# Binder design against an NlpC/P60 domain-containing protein

The target is an NlpC/P60 domain-containing protein from Alphaproteobacteria.

Target sequence: MLDPNLHPYRSDLAATKLKGLVESARFVDPIPHQVSAGVAPLRKVPEPDGEQLSQALHGDVIDIYEERGGFGWGQMQSDGYVGWFDMAALSAPVLATTHKIKVLRTYAFSGPSARAAPHFLLSLGAQVALKGERENGFVTVERAGWIYESHLEPLSEMALDPVATAEQFLHAPYQWGGVESLGLDCSGLIQTAFKSAGILLPRDSYMQREIGRPVFFDQSLTGLKRGDIVCWKGHVALMTDETHILHANGYHMAVAQEPLAAAVERIGASYGSILTIRRLDE

Starting minibinder: MRRGLTLEEFRREARRLRRERDDEEARRELQELLRDFAEYLREESERSGGRFEKYVKQIEAYARIPIEKPHEAMIGLSLLFILIRRVERELRR

Folding the sequences together gives this model.
């Protein structure tokens, strides 16, 4: 059976591309939309306070299959995640993006000045389409306003060290379903970090524990490297060196760095032992 | 790339296509590789009395989904690597 978190189908509606593969009452083609807010929550239900399962950042493209009460049901083109978006956060048509935010966070301003009113915040990895008017070190950006140009880089630029990207998020609050600079969950931090290096990962921890190659480990926890992903049932963490992890977690309610051994002891009391450790070197 | 691929050859092709998944032609090649793997695994399952039937159903369903966009390629490649690894593990038991 296809995973409904990654394939747009329900008993009442499904993507035409899934016809003959799933049972559904109706099959439709999508209309692409693009996030024009700073961040657009992806929700489990079409309600303003529904559980957030993920987020889309400014510039992300979403294939919308159904609109209901100001919400759209769709699939993110970035990682394939399926859910409901507030349509007020989206615009059409899709514009070709040219640049991305390279700093942890920045503002889109109403004018080319630090004294101008900000429109909204943009997170690391958000994508923009430049309009190209320049003044005072700022550049105009479609659907956003004025952004300080040194906070942008071309889409072709990739971080050399995804762990260094993750480390910038130290102390960011834990946010269930989050992928923004103001808050992330465990797998959102991992996904965001590797995306900066051009490595696309799936959204959820149960998907991430299947990526890369398994690394041998025993109770000594030796042989681990910066960039290894340590996976428990329902949780993931990123090795920062041979003995420490960085993770967004519910114990600290923030992105925190700690010895892996301390986390293994604490998590072992609640979630269980490490299921697998993954390395992305293939 | 039809009959005669081994699991190791499937893995090698999957690694190559993972590096090239943003390329439109590579996505078309991935579509074919998924279909070929589904046929391979169907045949292996039949030779073993249905040993891999749940994996066959999974890959056959996904191999029919059009791979037109990079995220579809990411999902398809992830599934392919997972199944190759699981099948290898079972064949070596």
């Amino acid at each position: 059976m296809l995973d409904p978190n990654l394939h747009p189908y329900r008993s009442d509606l499904a993507a035409t591309k899934l016809k003959g593969l799933v049972e559904s009452a109706r099959f439709v083609d999508p209309i692409p939309h693009q996030v024009s807010a700073g961040v657009a929550p992806l929700r489990k239900v079409p309600e303003p306070d529904g559980e957030q399962l993920s987020q889309a950042l400014h510039g992300d493209v979403i294939d919308i299959y159904e609109e209901r009460g100001g919400f759209g049901w769709g699939q993110m083109q970035s990682d394939g995640y399926v859910g409901w978006f507030d349509m007020a956060a989206l615009s059409a048509p899709v514009l070709a993006t040219t640049h991305k935010i390279k700093v942890l966070r920045t503002y889109a301003f109403s004018g080319p000045s630090a004294r101008a009113a900000p429109h909204f915040l943009l997170s690391l990895g958000a994508q923009v389409a430049l309009k190209g008017e320049r003044e005072n070190g700022f550049v105009t950006v479609e659907r956003a306003g004025w952004i300080y140009e040194s906070h942008l880089e071309p889409l072709s630029e990739m971080a050399l060290d995804p762990v260094a990207t993750a480390e910038q998020f130290l102390h960011a609050p834990y946010q269930w379903g989050g992928v923004e600079s103001l808050g992330l969950d465990c797998s959102g931090l991992i996904q965001t970090a590797f995306k900066s290096a051009g490595i696309l990962l799936p959204r959820d921890s149960y998907m991430q524990r299947e990526i890369g190659r398994p690394v041998f480990f025993d109770q000594s926890l030796t042989g681990l490297k910066r960039g290894d992903i340590v996976c428990w049932k329902g949780h993931v963490a990123l090795m920062t060196d041979e003995t420490h992890i960085l993770h967004a977690n519910g114990y600290h309610m923030a992105v925190a760095q700690e010895p892996l051994a301390a986390a293994v002891e604490r998590i072992g009391a609640s979630y269980g032992s490490i299921l697998t450790i993954r390395r992305l070197d293939e | 790339m039809r009959r005669g691929l081994t699991l190791e050859e499937f893995r090698r092709e999957a690694r190559r296509l993972r590096r090239e998944r943003d390329d439109e032609e590579a996505r078309r090649e991935l579509q074919e590789l998924l279909r070929d793997f589904a046929e391979y695994l169907r045949e292996e399952s039949e030779r073993s009395g249905g040993r891999f039937e749940k994996y066959v159903k999974q890959i056959e369903a996904y191999a029919r989904i059009p791979i037109e966009k990079p995220h579809e390629a990411m999902i398809g490649l992830s599934l392919l690597f997972i199944l190759i690894r699981r099948v290898e593990r079972e064949l070596r038991r």

All structures and binding outcomes described here are predicted by computation, and none has been measured.

## Side chains facing the target's loops

The first round, R21A, leaves a binder predicted to be about as good as the starting design. The binder's Arg21, in a loop, rests against target Leu200, whereas alanine makes no lasting contact. That contact therefore seems to contribute little. The starting design remains the parent, the best design so far, from which the next variant is made.

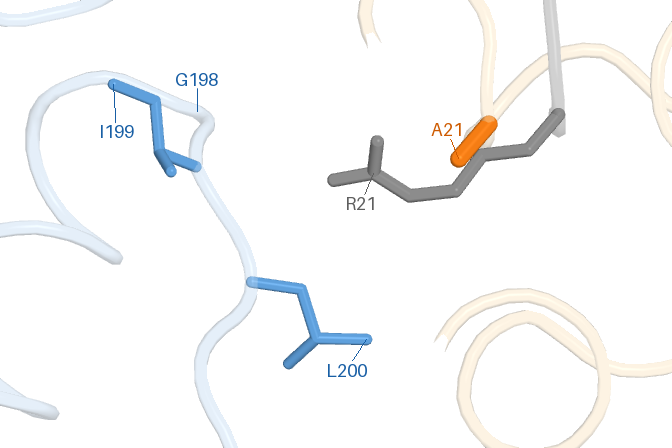
R21A near target Gly198, Ile199 and Leu200, with the old side chain in gray, the new one in orange and target residues in blue. Only one of the repeated predictions is pictured each time, with dashes for its possible hydrogen bonds; only those that persist from model to model count as bonds in the text.

With R18I/R85L introduced, predicted affinity falls. In the parent, Arg18 of helix 1 hydrogen-bonds to the backbone of target Glu282, and Arg85 of helix 4 to the backbones of target Glu210 and Gly212. Neither hydrophobic replacement can donate such bonds, which may explain the loss. However, the variant cannot be placed reliably on the target, and the two swaps cannot be judged separately. Both are dropped.

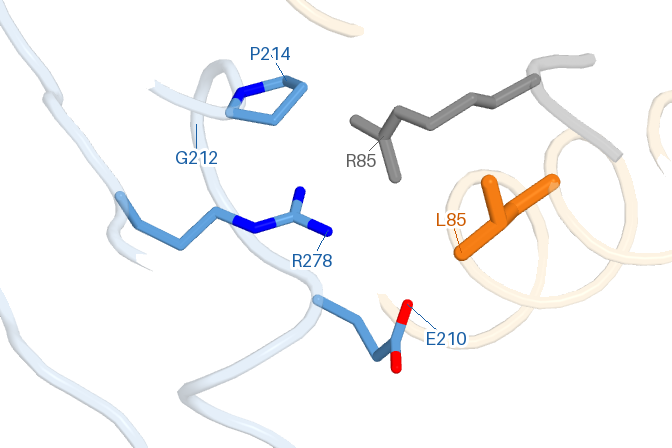
R85L with target Glu210, Gly212, Pro214 and Arg278.

In a word, the prediction for Y62F is worse. The binder's Tyr62, in helix 3, lies against target His7. Phenylalanine keeps the ring and lacks only the hydroxyl, yet the modelled binding mode becomes uncertain. A polar group may be useful beside the histidine, although the parent's contacts show no hydrogen bond to confirm this. The parent stands.

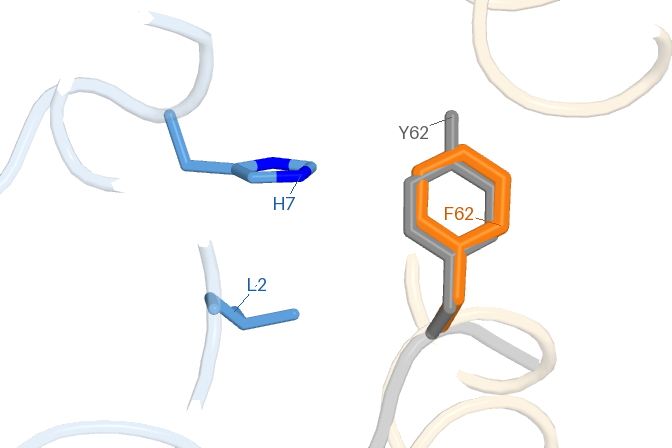
Y62F with target Leu2 and His7.

## Around the turn between helices 3 and 4

H71F/E72F yields a binder predicted to be weaker, with no dependable placement on the target. Early in the parent's helix 4, His71 fits against target Gln75, Gln77, Asp79 and Gly80, while Glu72 forms a salt bridge with target Lys17. Two phenylalanines remove the charge pairing and present nonpolar rings to a largely polar surface. Either change could be responsible, and neither is kept.

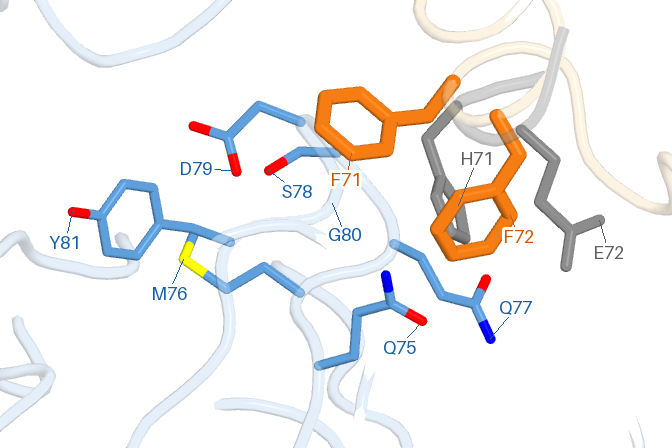
H71F/E72F, laid onto the earlier design's pose, with the target stretch from Gln75 to Tyr81.

Once R21Y/K69S is made, the computed affinity drops and the model no longer settles on a clear binding mode. The parent's Lys69, in the loop before helix 4, forms a salt bridge with target Asp63 and touches Gln77, and serine is too short and uncharged to do the same. Since position 21 tolerates alanine, the lysine is a natural suspect, but a bulky tyrosine beside target Leu200 could also be at fault. The pair is discarded.

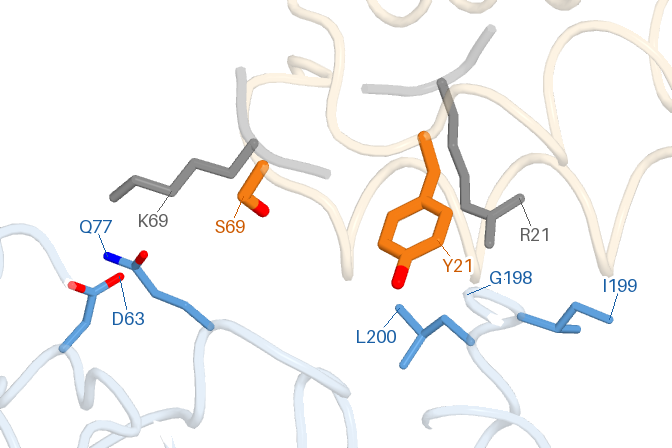
R21Y/K69S with target Asp63, Gln77, Gly198, Ile199 and Leu200.

For Y62E/P66Q, the predicted verdict is better. Where Tyr62 simply lay against target His7, Glu62 hydrogen-bonds to it and also touches target Leu2. In the adjoining loop, Pro66 only grazes target Lys17, and Gln66 has no persistent partner. The binder also gains contacts from Ala61 to target Leu2, Arg18 to Leu280 and Arg19 to Glu282.

The new hydrogen bond fits the idea that position 62 benefits from a polar group, but removing a proline can alter the loop, so neither swap can take the credit alone. This variant becomes the parent.

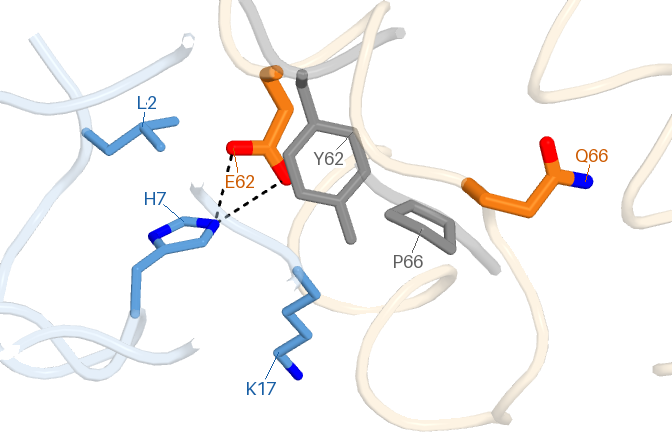
Y62E/P66Q with target Leu2, His7 and Lys17.

## The target surface at Asp79 and Leu200 to Pro202

M74E gives a binder predicted to be much weaker. The binder's Met74, in helix 4, sits against target Leu200, Leu201, Pro202 and Asp79. Glutamate would bury a charge on a mostly hydrophobic patch, next to an aspartate of the same sign. Both effects probably count against it, though the variant's position is too uncertain to show them directly. Methionine is retained.

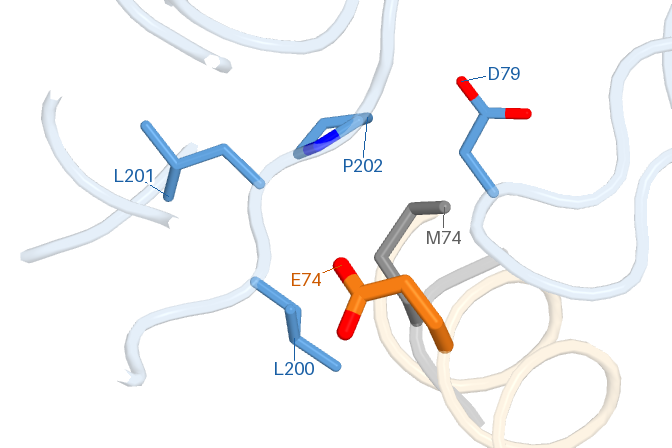
M74E with target Asp79, Leu200, Leu201 and Pro202.

With M74F in place, predicted affinity holds roughly steady. Phenylalanine covers the same four target residues as methionine, suggesting that the patch needs nonpolar bulk but accepts more than one shape. Elsewhere, gains and losses appear to balance. Among them, the binder's Arg15 and Arg86 gain salt bridges to target Glu282 and Glu210, respectively, while Arg18, Arg19 and His71 each lose a contact. The parent keeps Met74.

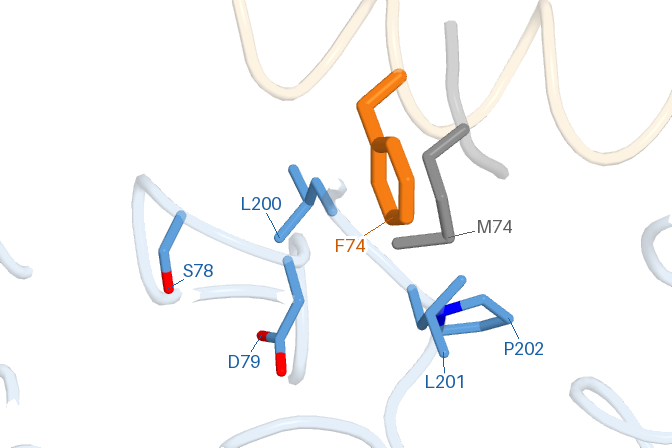
M74F with target Ser78, Asp79, Leu200, Leu201 and Pro202.

## Charge along the binder's helices

The prediction for R15E can be summed up as far better. In the parent, Arg15 of helix 1 lies against target Gly212 and Arg213, without the salt bridge to Glu282 that it had in the starting design. Glu15 touches only Gly212, so added contact cannot explain the gain. More likely, reversing the charge relieves repulsion from target Arg213 and suits a neighbourhood that also includes Arg278. The swap is carried forward into a new parent.

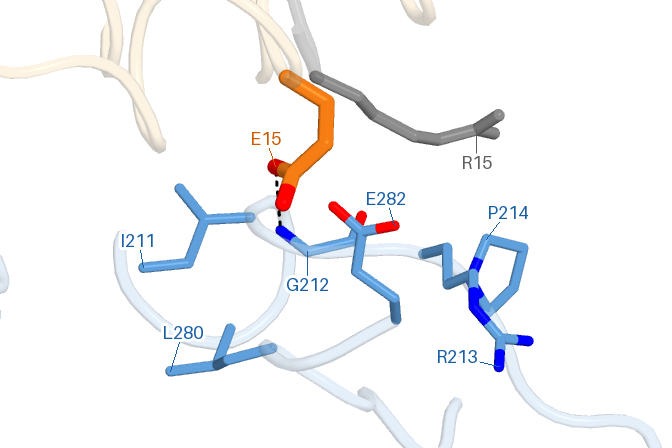
R15E with target Ile211, Gly212, Arg213, Pro214, Leu280 and Glu282.

R18D/A61R produces a binder expected to be far weaker, and no convincing complex emerges. The parent's Arg18 leans on target Ile211 and hydrogen-bonds to the backbone of Leu280, and a short, acidic aspartate is poorly suited to either role. In helix 3, Ala61 sits against target Leu2, where arginine may be too large. The damage cannot be assigned to one swap, and both are set aside.

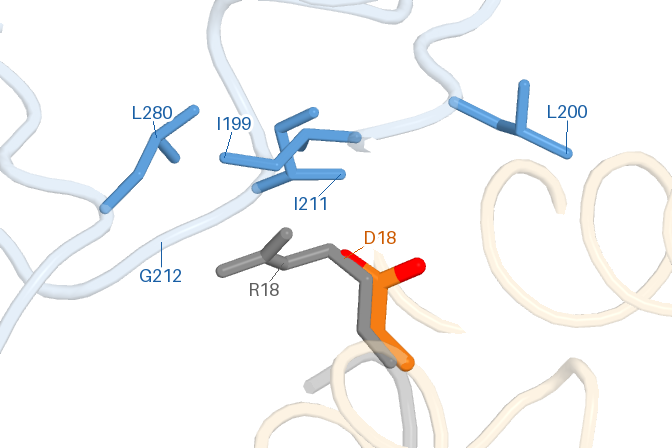
R18D, laid onto the earlier design's pose, with target Ile199, Leu200, Ile211, Gly212 and Leu280.

With R64E introduced, predicted affinity rises. Both the old and the new side chain rest on target Leu21 from helix 3, and the binder's Arg18 loses its hydrogen bond to the Leu280 backbone, so the contacts do not explain the improvement. One possibility is that less positive charge is favourable near the target segment bearing Lys17. Glu64 joins the parent.

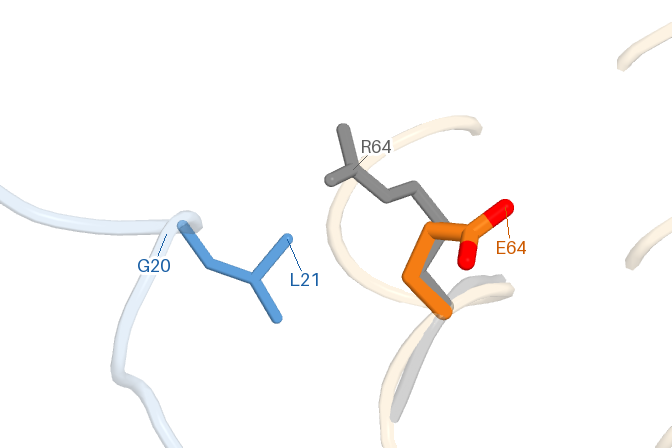
R64E with target Gly20 and Leu21.

R18F is, by prediction, essentially neutral. The parent's Arg18 now touches only target Ile211, whereas phenylalanine spreads across Ile199, Leu201, Ile211 and Leu280. The ring suits these hydrophobic neighbours, yet the broader contact brings no clear computed benefit. Arginine is evidently not essential at this position in the current parent, but it stays.

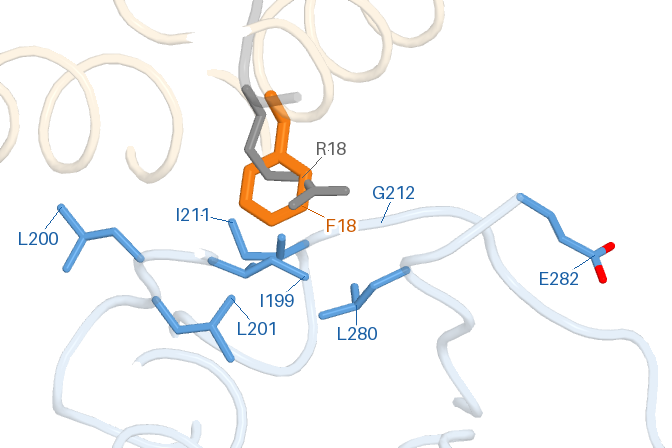
R18F with target Ile199, Leu200, Leu201, Ile211, Gly212, Leu280 and Glu282.

E15R, which restores the original residue, leaves the binder weaker in the prediction. Glu15 touches target Gly212, while the restored arginine lies against target Arg213, bringing two positive side chains together. A regained contact between the binder's Arg19 and target Glu282 does not compensate. The result supports the electrostatic reading of R15E, and Glu15 is kept.

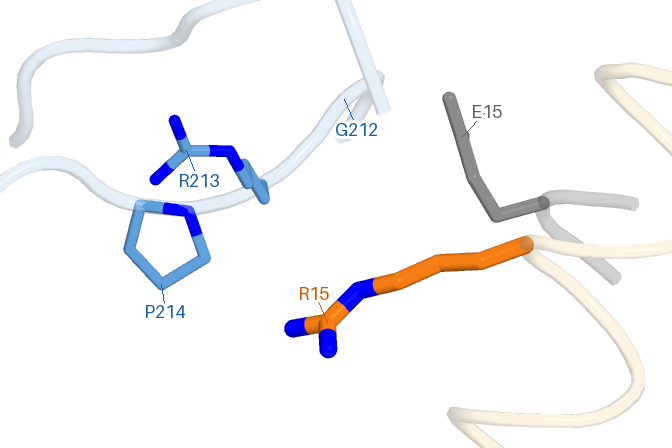
E15R with target Gly212, Arg213 and Pro214.

When R85D is introduced, the modelled affinity falls sharply. The parent's Arg85 rests on target Glu210 and forms a salt bridge with it, despite lying near the like-charged Arg278. Aspartate inverts this arrangement, pairing with Arg278 while approaching the negative Glu210. The binder also loses the contacts of Arg18 with target Ile211 and of Ile82 with Tyr206. New interactions from Lys69 to target Asp63 and from His71 to Gln75 do not offset this. Pairing with Glu210 appears to matter more than pairing with Arg278, and the parent is unchanged.

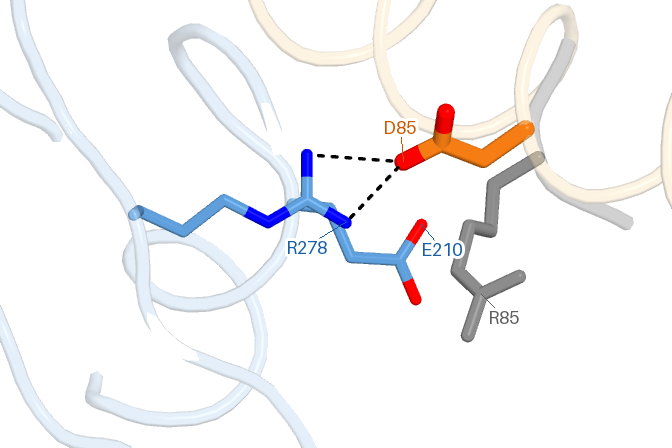
R85D with target Glu210 and Arg278.

## What the target asks of a binder

The best design overall carries R15E/Y62E/R64E/P66Q. It is predicted to bind far better than the starting design, and its interface is modelled with confidence.

Final minibinder: MRRGLTLEEFRREAERLRRERDDEEARRELQELLRDFAEYLREESERSGGRFEKYVKQIEAEAEIQIEKPHEAMIGLSLLFILIRRVERELRR

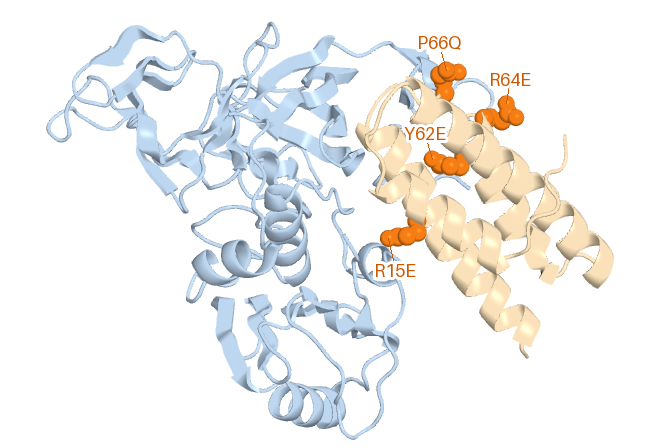
The whole final complex, with the target in pale blue, the binder in pale orange and the side chains that differ from the start as orange spheres.

The predictions favor a hydrophobic centre surrounded by carefully placed charges. Binder position 74 needs a nonpolar side chain, methionine or phenylalanine, against target Leu200, Leu201 and Pro202. Further packing comes from positions that were never varied: Ile65 on target Leu2, Leu18 and Leu21, Ile75 on Leu6, and Phe81 and Ile82 on the target stretch from Tyr206 to Ile211.

Around this centre, the predictions favor arginine at position 85 to pair with target Glu210, and glutamate over arginine at position 15, near target Arg213, and at position 64. Glu62, hydrogen-bonded to target His7, is favored together with Gln66. Ala61, Lys69, His71 and Glu72 are sensible to preserve, although the evidence for each comes only from double swaps. Position 21 tolerates alanine, and position 18 accepts either arginine or phenylalanine.

The clearest things to avoid are an acidic side chain at 74 or 85, arginine at 15, and phenylalanine at 62. In these models, an extra contact or salt bridge is not enough by itself, and a charge seems to help only when it suits its whole neighbourhood on the target.